# Editing a nanobody against a DUF1059 protein

The target was a small DUF1059 domain-containing protein from Chloroflexota, and the binder was a nanobody, a single antibody domain whose variable loops are called CDR1, CDR2 and CDR3.

Target sequence: MVRFVRCNALLSLALDASGKGCRYVAKGDSDDDVLKDMSSHLESVHGVDPSGQKETILASTKTHGS

Starting nanobody: QVQLVETGGGSVQAGDSLTLSCAASERLSDDFIEGWYRQVPGKEREPVAALSIRTGIPNYADSVEGRFTISRDNAKNTMYLRMSSLKPEDTAVYYCAANGLLAHHHLYQYWGQGTQVTVSS

Co-folded model of the target and the binder:
């Protein structure tokens, strides 16, 4: 079962390197994998500290096909 | 609660420069991004530029890259958009906005009221 979260569900104003709305999707077989993936993306790409935001990220996480 | 106030809008001629300011009522934390967005009547609001408060790294829409510069004075808690080589196509209402990660199901997204920029040919 694939779990995922979209960056623009968390930060709708975040832009990618081309100045477009960020379309990144973190995916994984578990919520821990999704959290790790999205936390790394937020920090490295948008310069946003994801510490303490586990509930926020997981609240926006969905099962593939939902 | 954070308030954002834009200043610096106005009417100019094509080729002119204009600098917009966005003052925040409180210090924004390092987990926020700030940006400028613009809207032409009848069209959807579009991104212009965004800045990570923590890293200072900017991103620009293709249509303004090389002409506009976003910057921030952390001591004044104020973001700027320096617009040069203005074109009639840049005519819009410009909004500043700040976006932080949601805490406990609350979205941390703040918007200014907007400032008009008009560029005549």
């Amino acid at each position: 079962m694939v779990r995922f979260v979209r960056c623009n569900a968390l930060l709708s104003l975040a832009l990618d390197a081309s100045g477009k709305g960020c379309r990144y999707v973190a995916k994984g077989d578990s919520d821990d994998d999704v959290l790790k993936d999205m936390s790394s993306h937020l920090e490295s790409v948008h310069g946003v500290d994801p510490s303490g935001q586990k509930e926020t990220i997981l609240a926006s996480t969905k099962t593939h096909g939902s | 609660q954070v308030q954002l106030v834009e200043t610096g809008g106005g009417s100019v001629q094509a080729g002119d420069s204009l600098t917009l300011s966005c003052a925040a009522s409180e210090r924004l934390s390092d987990d926020f991004i700030e940006g400028w967005y613009r809207q032409v009547p009848g069209k959807e609001r579009e991104p212009v530029a965004a800045l990570s408060i923590r890293t200072g790294i900017p991103n620009y829409a293709d249509s303004v890259e090389g002409r506009f510069t976003i910057s921030r004075d952390n001591a004044k808690n104020t973001m700027y958009l320096r617009m040069s080589s203005l074109k009639p196509e840049d005519t819009a209402v410009y909004y500043c906005a700040a976006n932080g990660l949601l805490a406990h199901h609350h979205l941390y997204q703040y918007w200014g009221q907007g400032t008009q920029v008009t560029v005549s040919s």

The site took in the target's loop from Leu11 to Gly19, a second loop around Gly47, and parts of the neighbouring helices. Residues are numbered sequentially along each chain, not by an antibody scheme.

Every structure and outcome here came from a prediction, and nothing was measured at the bench. At each step, a script edited the best design so far, called the current lead.

Step 1. R54L and N59S, both in CDR2, came out behind the starting design in the prediction. Binder Arg54 and Asn59 had hydrogen-bonded to the backbone of target Gly47 and Asp16, respectively. A leucine side chain cannot make such a bond, and serine may have been too short, but the variant had no reliable pose to confirm this.

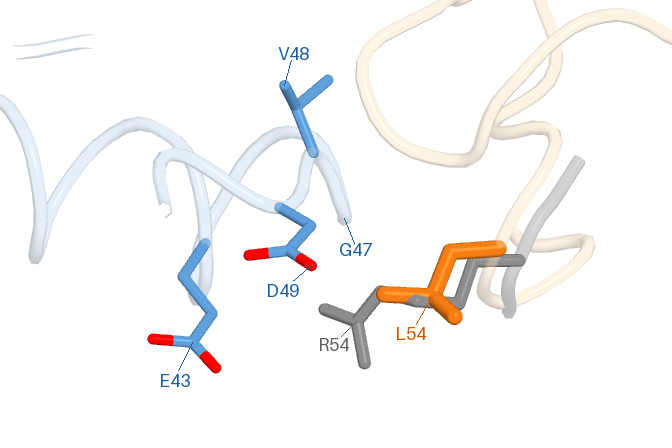
R54L near target Glu43, Gly47, Val48 and Asp49, with the old side chain in gray, the new one in orange and target residues in blue. Each close-up shows one of several predicted models, with close polar atoms joined by dashes; the text goes by what most predictions agree on, which may be fewer bonds.

Step 2. D30N in CDR1 and L102G in CDR3 came out ahead. Binder position 30 only grazed target Gly47 before and after. Position 102 gave up a backbone hydrogen bond to target Thr56, while neighbouring Leu101 gained packing against target Leu10. Glycine's flexibility may have let CDR3 settle better, though neither edit was tested alone. Both entered the current lead.

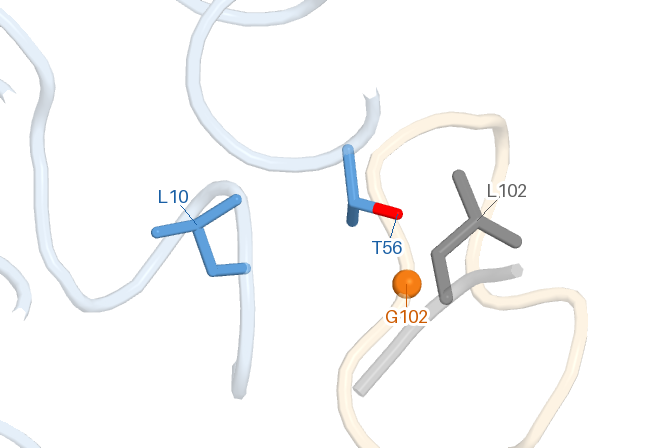
L102G beside target Leu10 and Thr56.

Step 3. With S52L and N59K in CDR2, the prediction stayed about level. Binder Leu52 still rested against target Gly47 but lacked serine's hydrogen bond to it. Binder Asn59 had only light contacts in the current lead, whereas the longer lysine bonded to target His46 and the backbone of Leu15 and Val45. Gains and losses may have cancelled, and the edits were not kept.

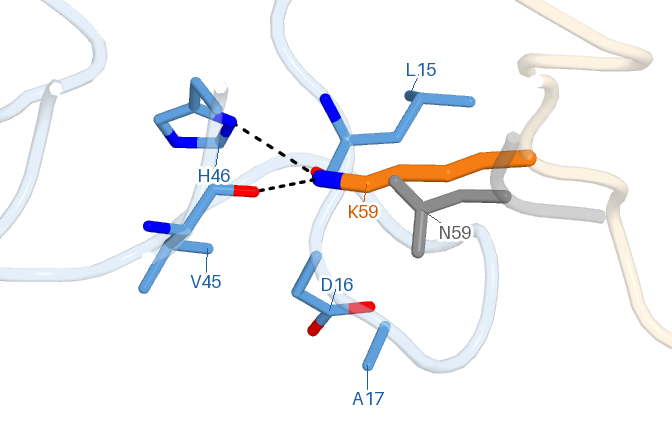
N59K among target Leu15, Asp16, Ala17, Val45 and His46.

Step 4. I33L in CDR1 and N99I in CDR3 fell far behind. Binder Ile33 had packed against target Leu13 and Ala14, and binder Asn99 had hydrogen-bonded to the backbone of target Ser12 and Leu13. The variant could not be placed with confidence. Isoleucine at 99 would leave those backbone groups without their side-chain partner, a plausible cost, although the new shape at 33 may also have mattered.

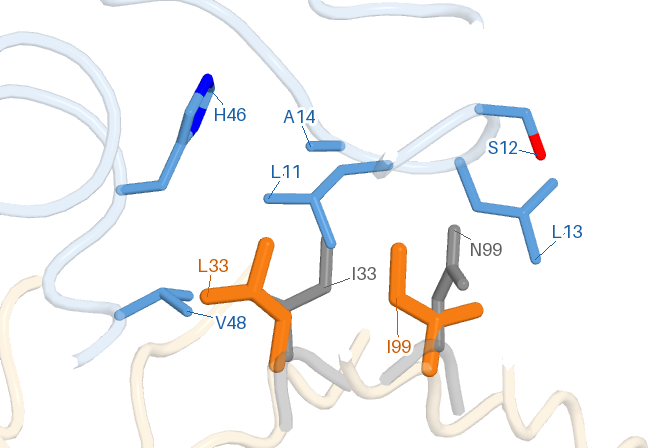
I33L and N99I beside target Leu11, Ser12, Leu13 and Ala14.

Step 5. L28I, I57K and Y108E, one in each CDR, moved the design ahead. Binder Ile57 had made no lasting contact, but lysine's amine reached the backbone of target Val45. Binder positions 28 and 108 stayed off the interface, and framework Tyr37 lost its packing against target Leu13. The new hydrogen bond was the most visible explanation, though an unproven one. All three edits were carried forward.

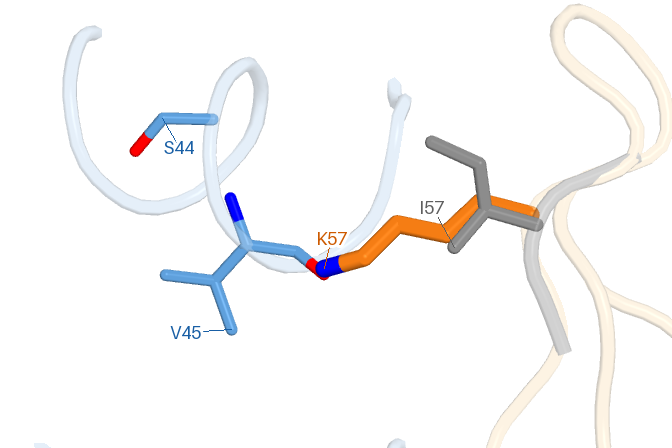
I57K next to target Ser44 and Val45.

Step 6. T55H in CDR2, with N99M and Q109S in CDR3, came out far behind. Binder Thr55 had only brushed target Gly47, but binder Asn99 and Gln109 had both bonded to target Ser12 and packed against Leu13. No trustworthy pose emerged. As in step 4, a hydrophobic residue had replaced Asn99, which suggested that this stretch of target needed a polar partner.

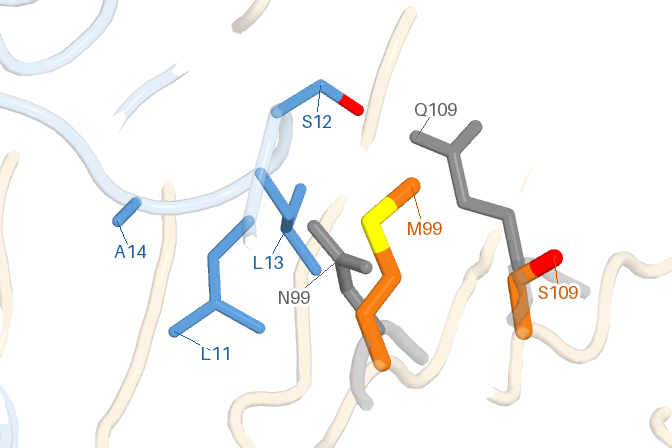
N99M and Q109S along target Leu11 to Ala14.

Step 7. S52G in CDR2 and A103P in CDR3 came out ahead. Binder Gly52 traded serine's bond to target Gly47 for a backbone-to-backbone hydrogen bond with His46, while position 103 remained peripheral. Binder Arg54 lost a bond to target Gly47, but binder Asn30 paired backbones with target Asp49, and binder Asp31 and Tyr37 packed against target Gln53 and Leu13, respectively. Removing a side chain may have let the backbones approach, and proline may have steadied CDR3. Both edits joined the current lead.

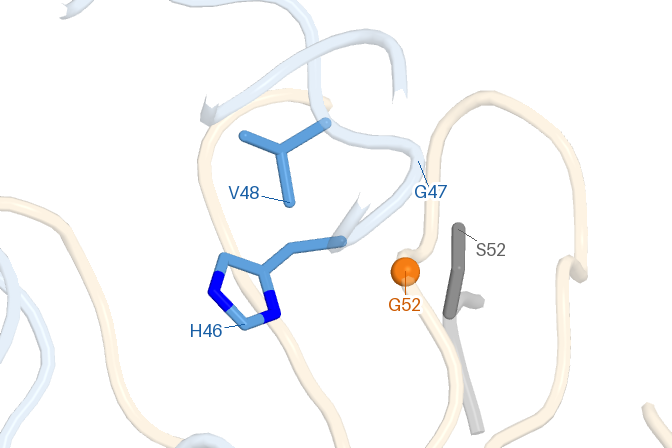
S52G beside target His46, Gly47 and Val48.

Step 8. D31N and F32Y in CDR1, plus I53R in CDR2, put the design behind. Binder Asn31 still packed against target Gln53 but lost aspartate's hydrogen bond, perhaps because a neutral amide is a weaker acceptor. The other edited positions stayed marginal. Binder Thr55 also lost a bond to target Gly47, and binder Lys57 its packing against target Ser44.

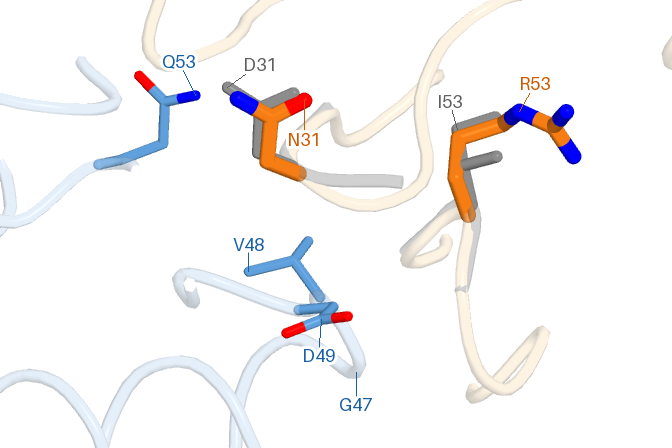
D31N and I53R with target Gly47, Val48, Asp49 and Gln53.

Step 9. The prediction placed F32P in CDR1 and P103E in CDR3 far behind. Binder Phe32 had only skimmed target Val48, whereas proline packed against Leu11, Val48 and Gln53. However, binder Asn30 lost its bond to target Asp49, binder Asp31 let go of target Gln53, and the new Glu103 found no steady partner. Proline may have bent CDR1 away from a more useful arrangement.

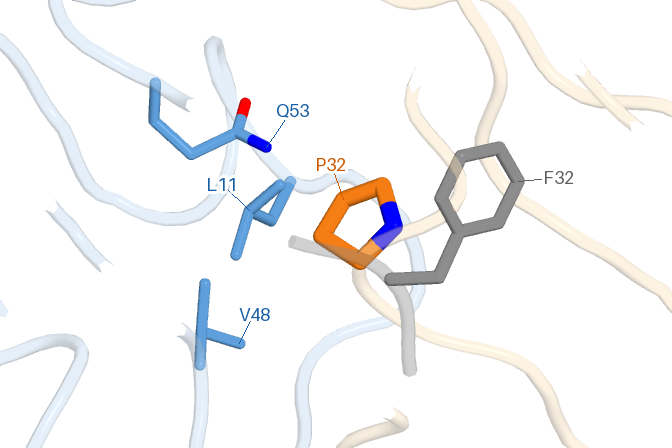
F32P near target Leu11, Val48 and Gln53.

Step 10. N30Y in CDR1 and N59V in CDR2 finished far behind. In the current lead, binder Asn59 hydrogen-bonded to the backbone of target Leu15 and Val45, bridging the two sides of the site. Valine, with no polar group, merely touched target Ala17. Binder Tyr30 lost the backbone bond to target Asp49, the pose shifted, and binder Gly52 lost its bond to target His46.

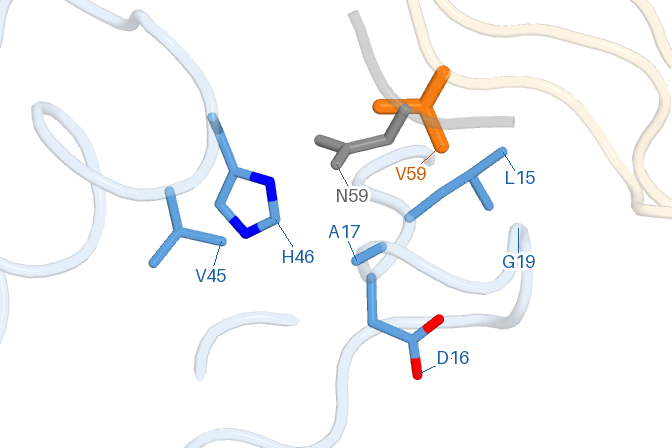
N59V with target Leu15, Asp16, Ala17 and Val45.

Step 11. I33P in CDR1, with G102Y and P103I in CDR3, came out far behind. Binder Ile33 had lain against target Leu11, Leu13 and Ala14, binder Gly102 had paired backbones with target Leu10, and Pro103 beside it had made only glancing contacts. Each edit added or removed a proline or glycine, so the loops may have changed shape, but no dependable pose was available to check.

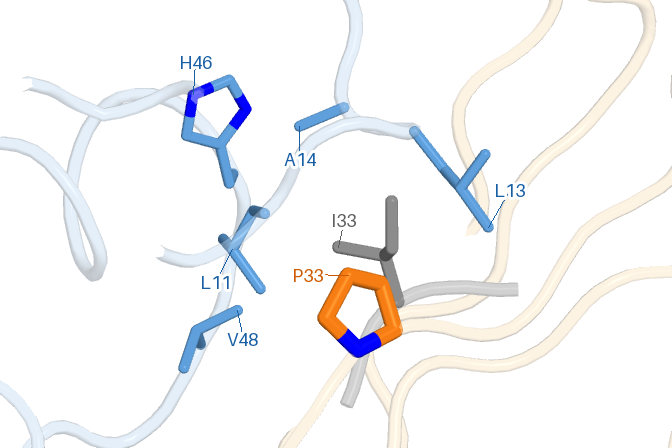
I33P near target Leu11, Leu13, Ala14, His46 and Val48.

Step 12. N30Y in CDR1, combined with G102H and P103H in CDR3, trailed the current lead by a wide margin. The backbone bonds to target Asp49 and Leu10 survived, and the histidines added packing against target Leu10 and Thr56. The only loss was between binder Leu101 and target Pro50, so the contacts did not explain so large a drop.

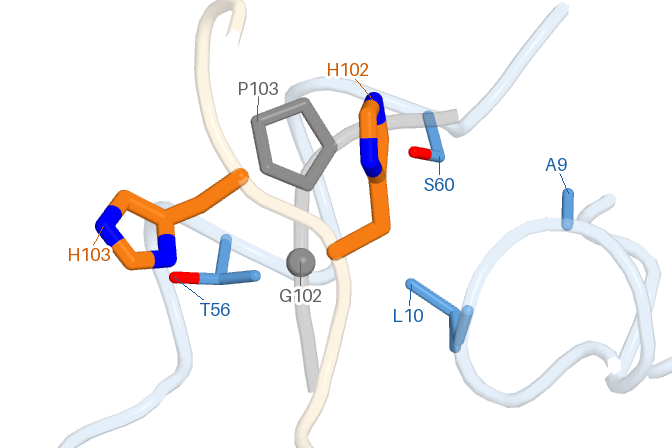
G102H and P103H beside target Ala9, Leu10, Thr56 and Ser60.

Step 13. F32L in CDR1 and N59L in CDR2 landed far behind. Binder Leu59 kept contact with target Leu15 but could not make asparagine's hydrogen bonds. Binder Leu32 packed against target Leu11, Val48 and Gln53, as proline had in step 9, and again CDR1 lost its bonds to target Asp49 and Gln53. Extra hydrophobic contact apparently did not repay the polar losses.

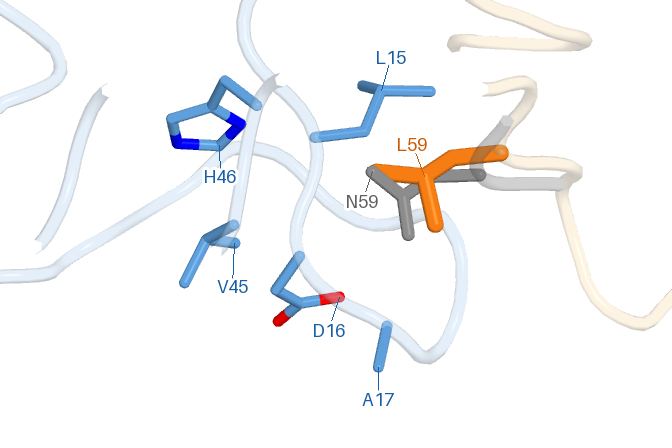
N59L among target Leu15, Asp16, Ala17, Val45 and His46.

Step 14. N30V, D31N and I33V, all in CDR1, came out far behind. Binder Val33 kept isoleucine's packing partners, but Val30 lost the backbone bond to target Asp49, and binder Asn31 parted from target Gln53. Binder Leu101 also came away from target Leu10 and Leu11. A rearranged CDR1 may thus have disturbed CDR3 as well.

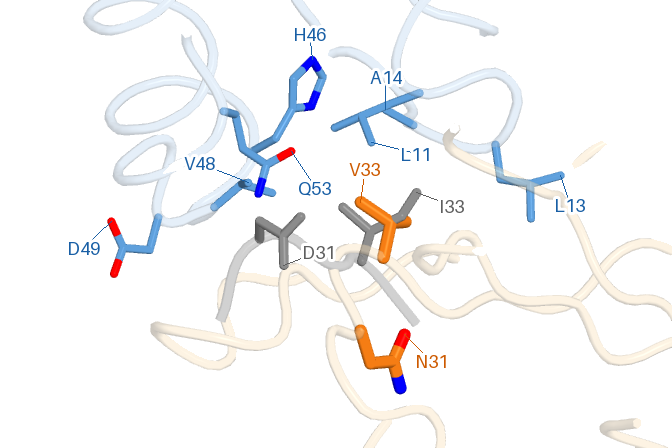
I33V and D31N with target Leu11, Leu13, Ala14, Asp49 and Gln53.

Step 15. N30Y, N59P and N99S, spread across the three CDRs, left the design far behind. Binder Tyr30 kept the backbone bond to target Asp49. Binder Pro59 packed against target Leu15 and Ala17 without hydrogen bonding, and the shorter Ser99 bonded to target Leu13 but no longer to Ser12. Binder Thr55 lost its bonds to target Gly47. The thinner polar network was a likely cause.

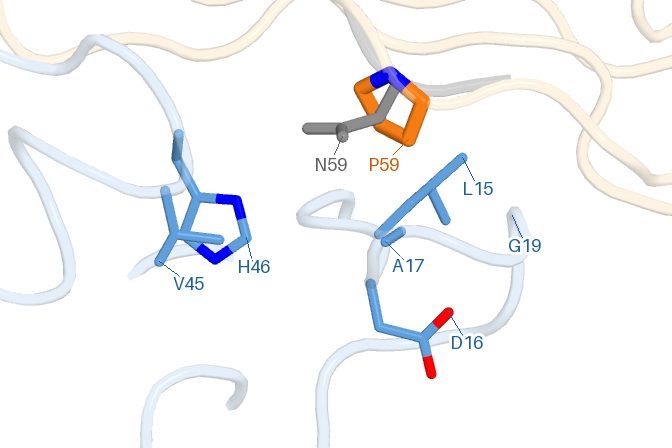
N59P near target Leu15, Asp16, Ala17 and Val45.

Step 16. With D31F in CDR1 and G52L in CDR2, the design dropped far behind. Binder Asp31 and Gly52 had bonded to target Gln53 and His46, respectively, and the variant gave no convincing pose. Phenylalanine cannot replace aspartate's bond, and leucine may have crowded the target's backbone. Leu52 had been tolerated in step 3, however, so any crowding presumably depended on the surrounding residues.

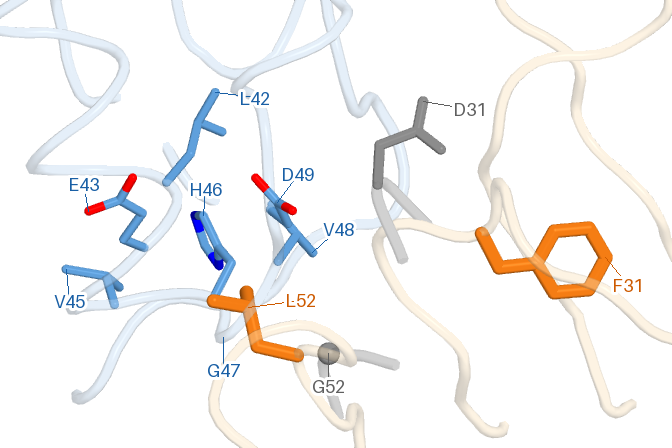
D31F and G52L, laid onto the earlier design's pose, near target Val45 to Asp49.

Step 17. G52A and R54Y, both in CDR2, came out far behind. Binder Gly52 and Arg54 had paired backbones with target His46 and Gly47, and the arginine had also lain against target Val48 and Asp49. Neither replacement held a steady contact, and the pose shifted. Even a methyl group at 52 may have been awkward here, though the tyrosine could equally have been responsible.

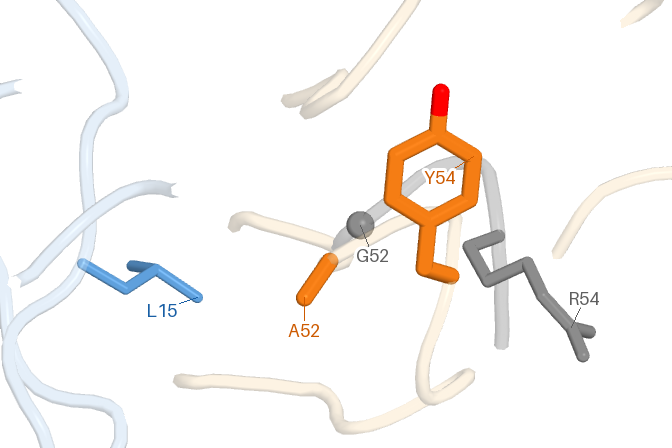
R54Y and G52A with target Leu15, showing the old binder laid onto the new pose.

Step 18. N30Q, G52V and L101F, one per CDR, fell far behind in the prediction. The larger binder Phe101 reached target Val48, Thr56 and Ile57 while giving up Leu11 and Pro50. Binder Gln30 and Val52 lost the backbone bonds to target Asp49 and His46. Those losses may have dominated, leaving the phenylalanine's own effect unknown.

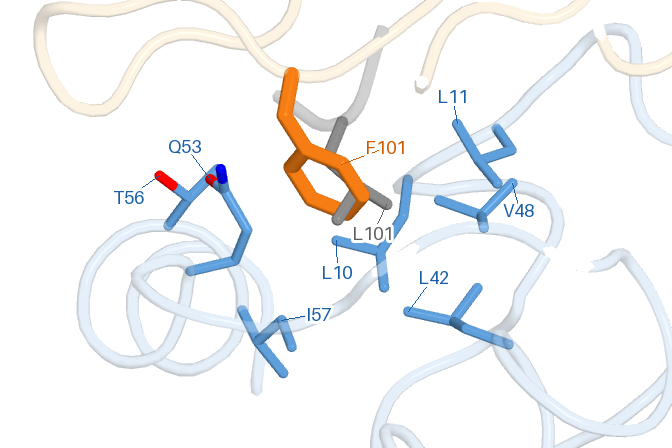
L101F among target Leu10, Leu11, Leu42, Val48, Gln53, Thr56 and Ile57.

Step 19. G52S and R54P in CDR2 ended up far behind. Binder Ser52 still bonded to target His46, but no longer backbone to backbone. Binder Pro54 lost the pairing with target Gly47, possibly because proline has no backbone NH to donate, along with arginine's packing. CDR1 also lost its bonds to target Asp49 and Gln53.

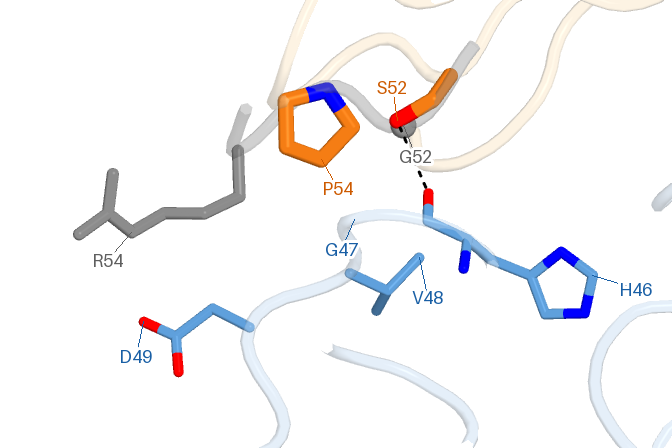
R54P and G52S beside target His46, Gly47, Val48 and Asp49.

The best design overall was the one from step 7, carrying L28I, D30N, S52G, I57K, L102G, A103P and Y108E. It came out far ahead of the start in the prediction, with a confidently modelled interface.

Final nanobody: QVQLVETGGGSVQAGDSLTLSCAASERISNDFIEGWYRQVPGKEREPVAALGIRTGKPNYADSVEGRFTISRDNAKNTMYLRMSSLKPEDTAVYYCAANGLGPHHHLEQYWGQGTQVTVSS

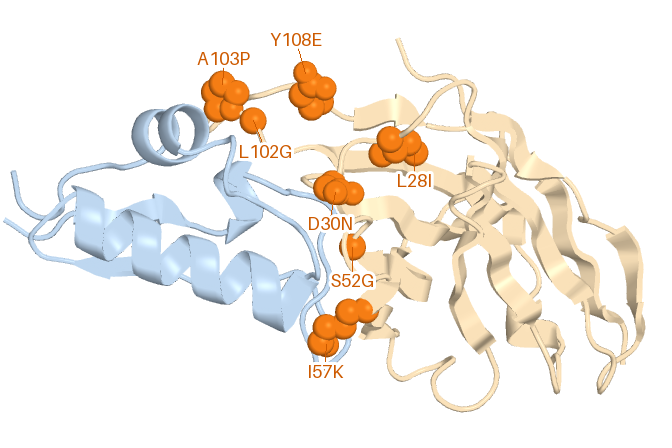
The final complex, with the target in pale blue, the binder in pale orange and side chains that differ from the start as orange spheres.

The predictions favored a binder that covered this target's leucines while hydrogen-bonding to its exposed backbone. Binder Ile33, Tyr37 and Trp111 gathered around target Leu13, binder Pro47 met target Leu15, and binder Leu101 lay against target Leu10, Leu11 and Leu42. Among these hydrophobic contacts, the binder's amides supplied polar partners: Asn99 for the backbone of target Ser12 and Leu13, Gln109 for Ser12, and Asn59 for the backbone of Leu15 and Val45.

Along target His46 to Asp49, the predictions favored close backbone pairing through binder Asn30, Gly52, Arg54 and Thr55. Around that, the best design offered a long lysine at 57 beside target Val45, an acceptor at 31 for target Gln53, and a compact Gly102 and Pro103 near target Leu10.

Because edits always came in groups, the cautions are inferences. The predictions disfavored designs with hydrophobic replacements at binder positions 59 or 99, new prolines in CDR1 or CDR2, or a side chain at 52 once the backbones had paired. Added packing was generally a poor trade when it cost the hydrogen bonds that held the loops against the target.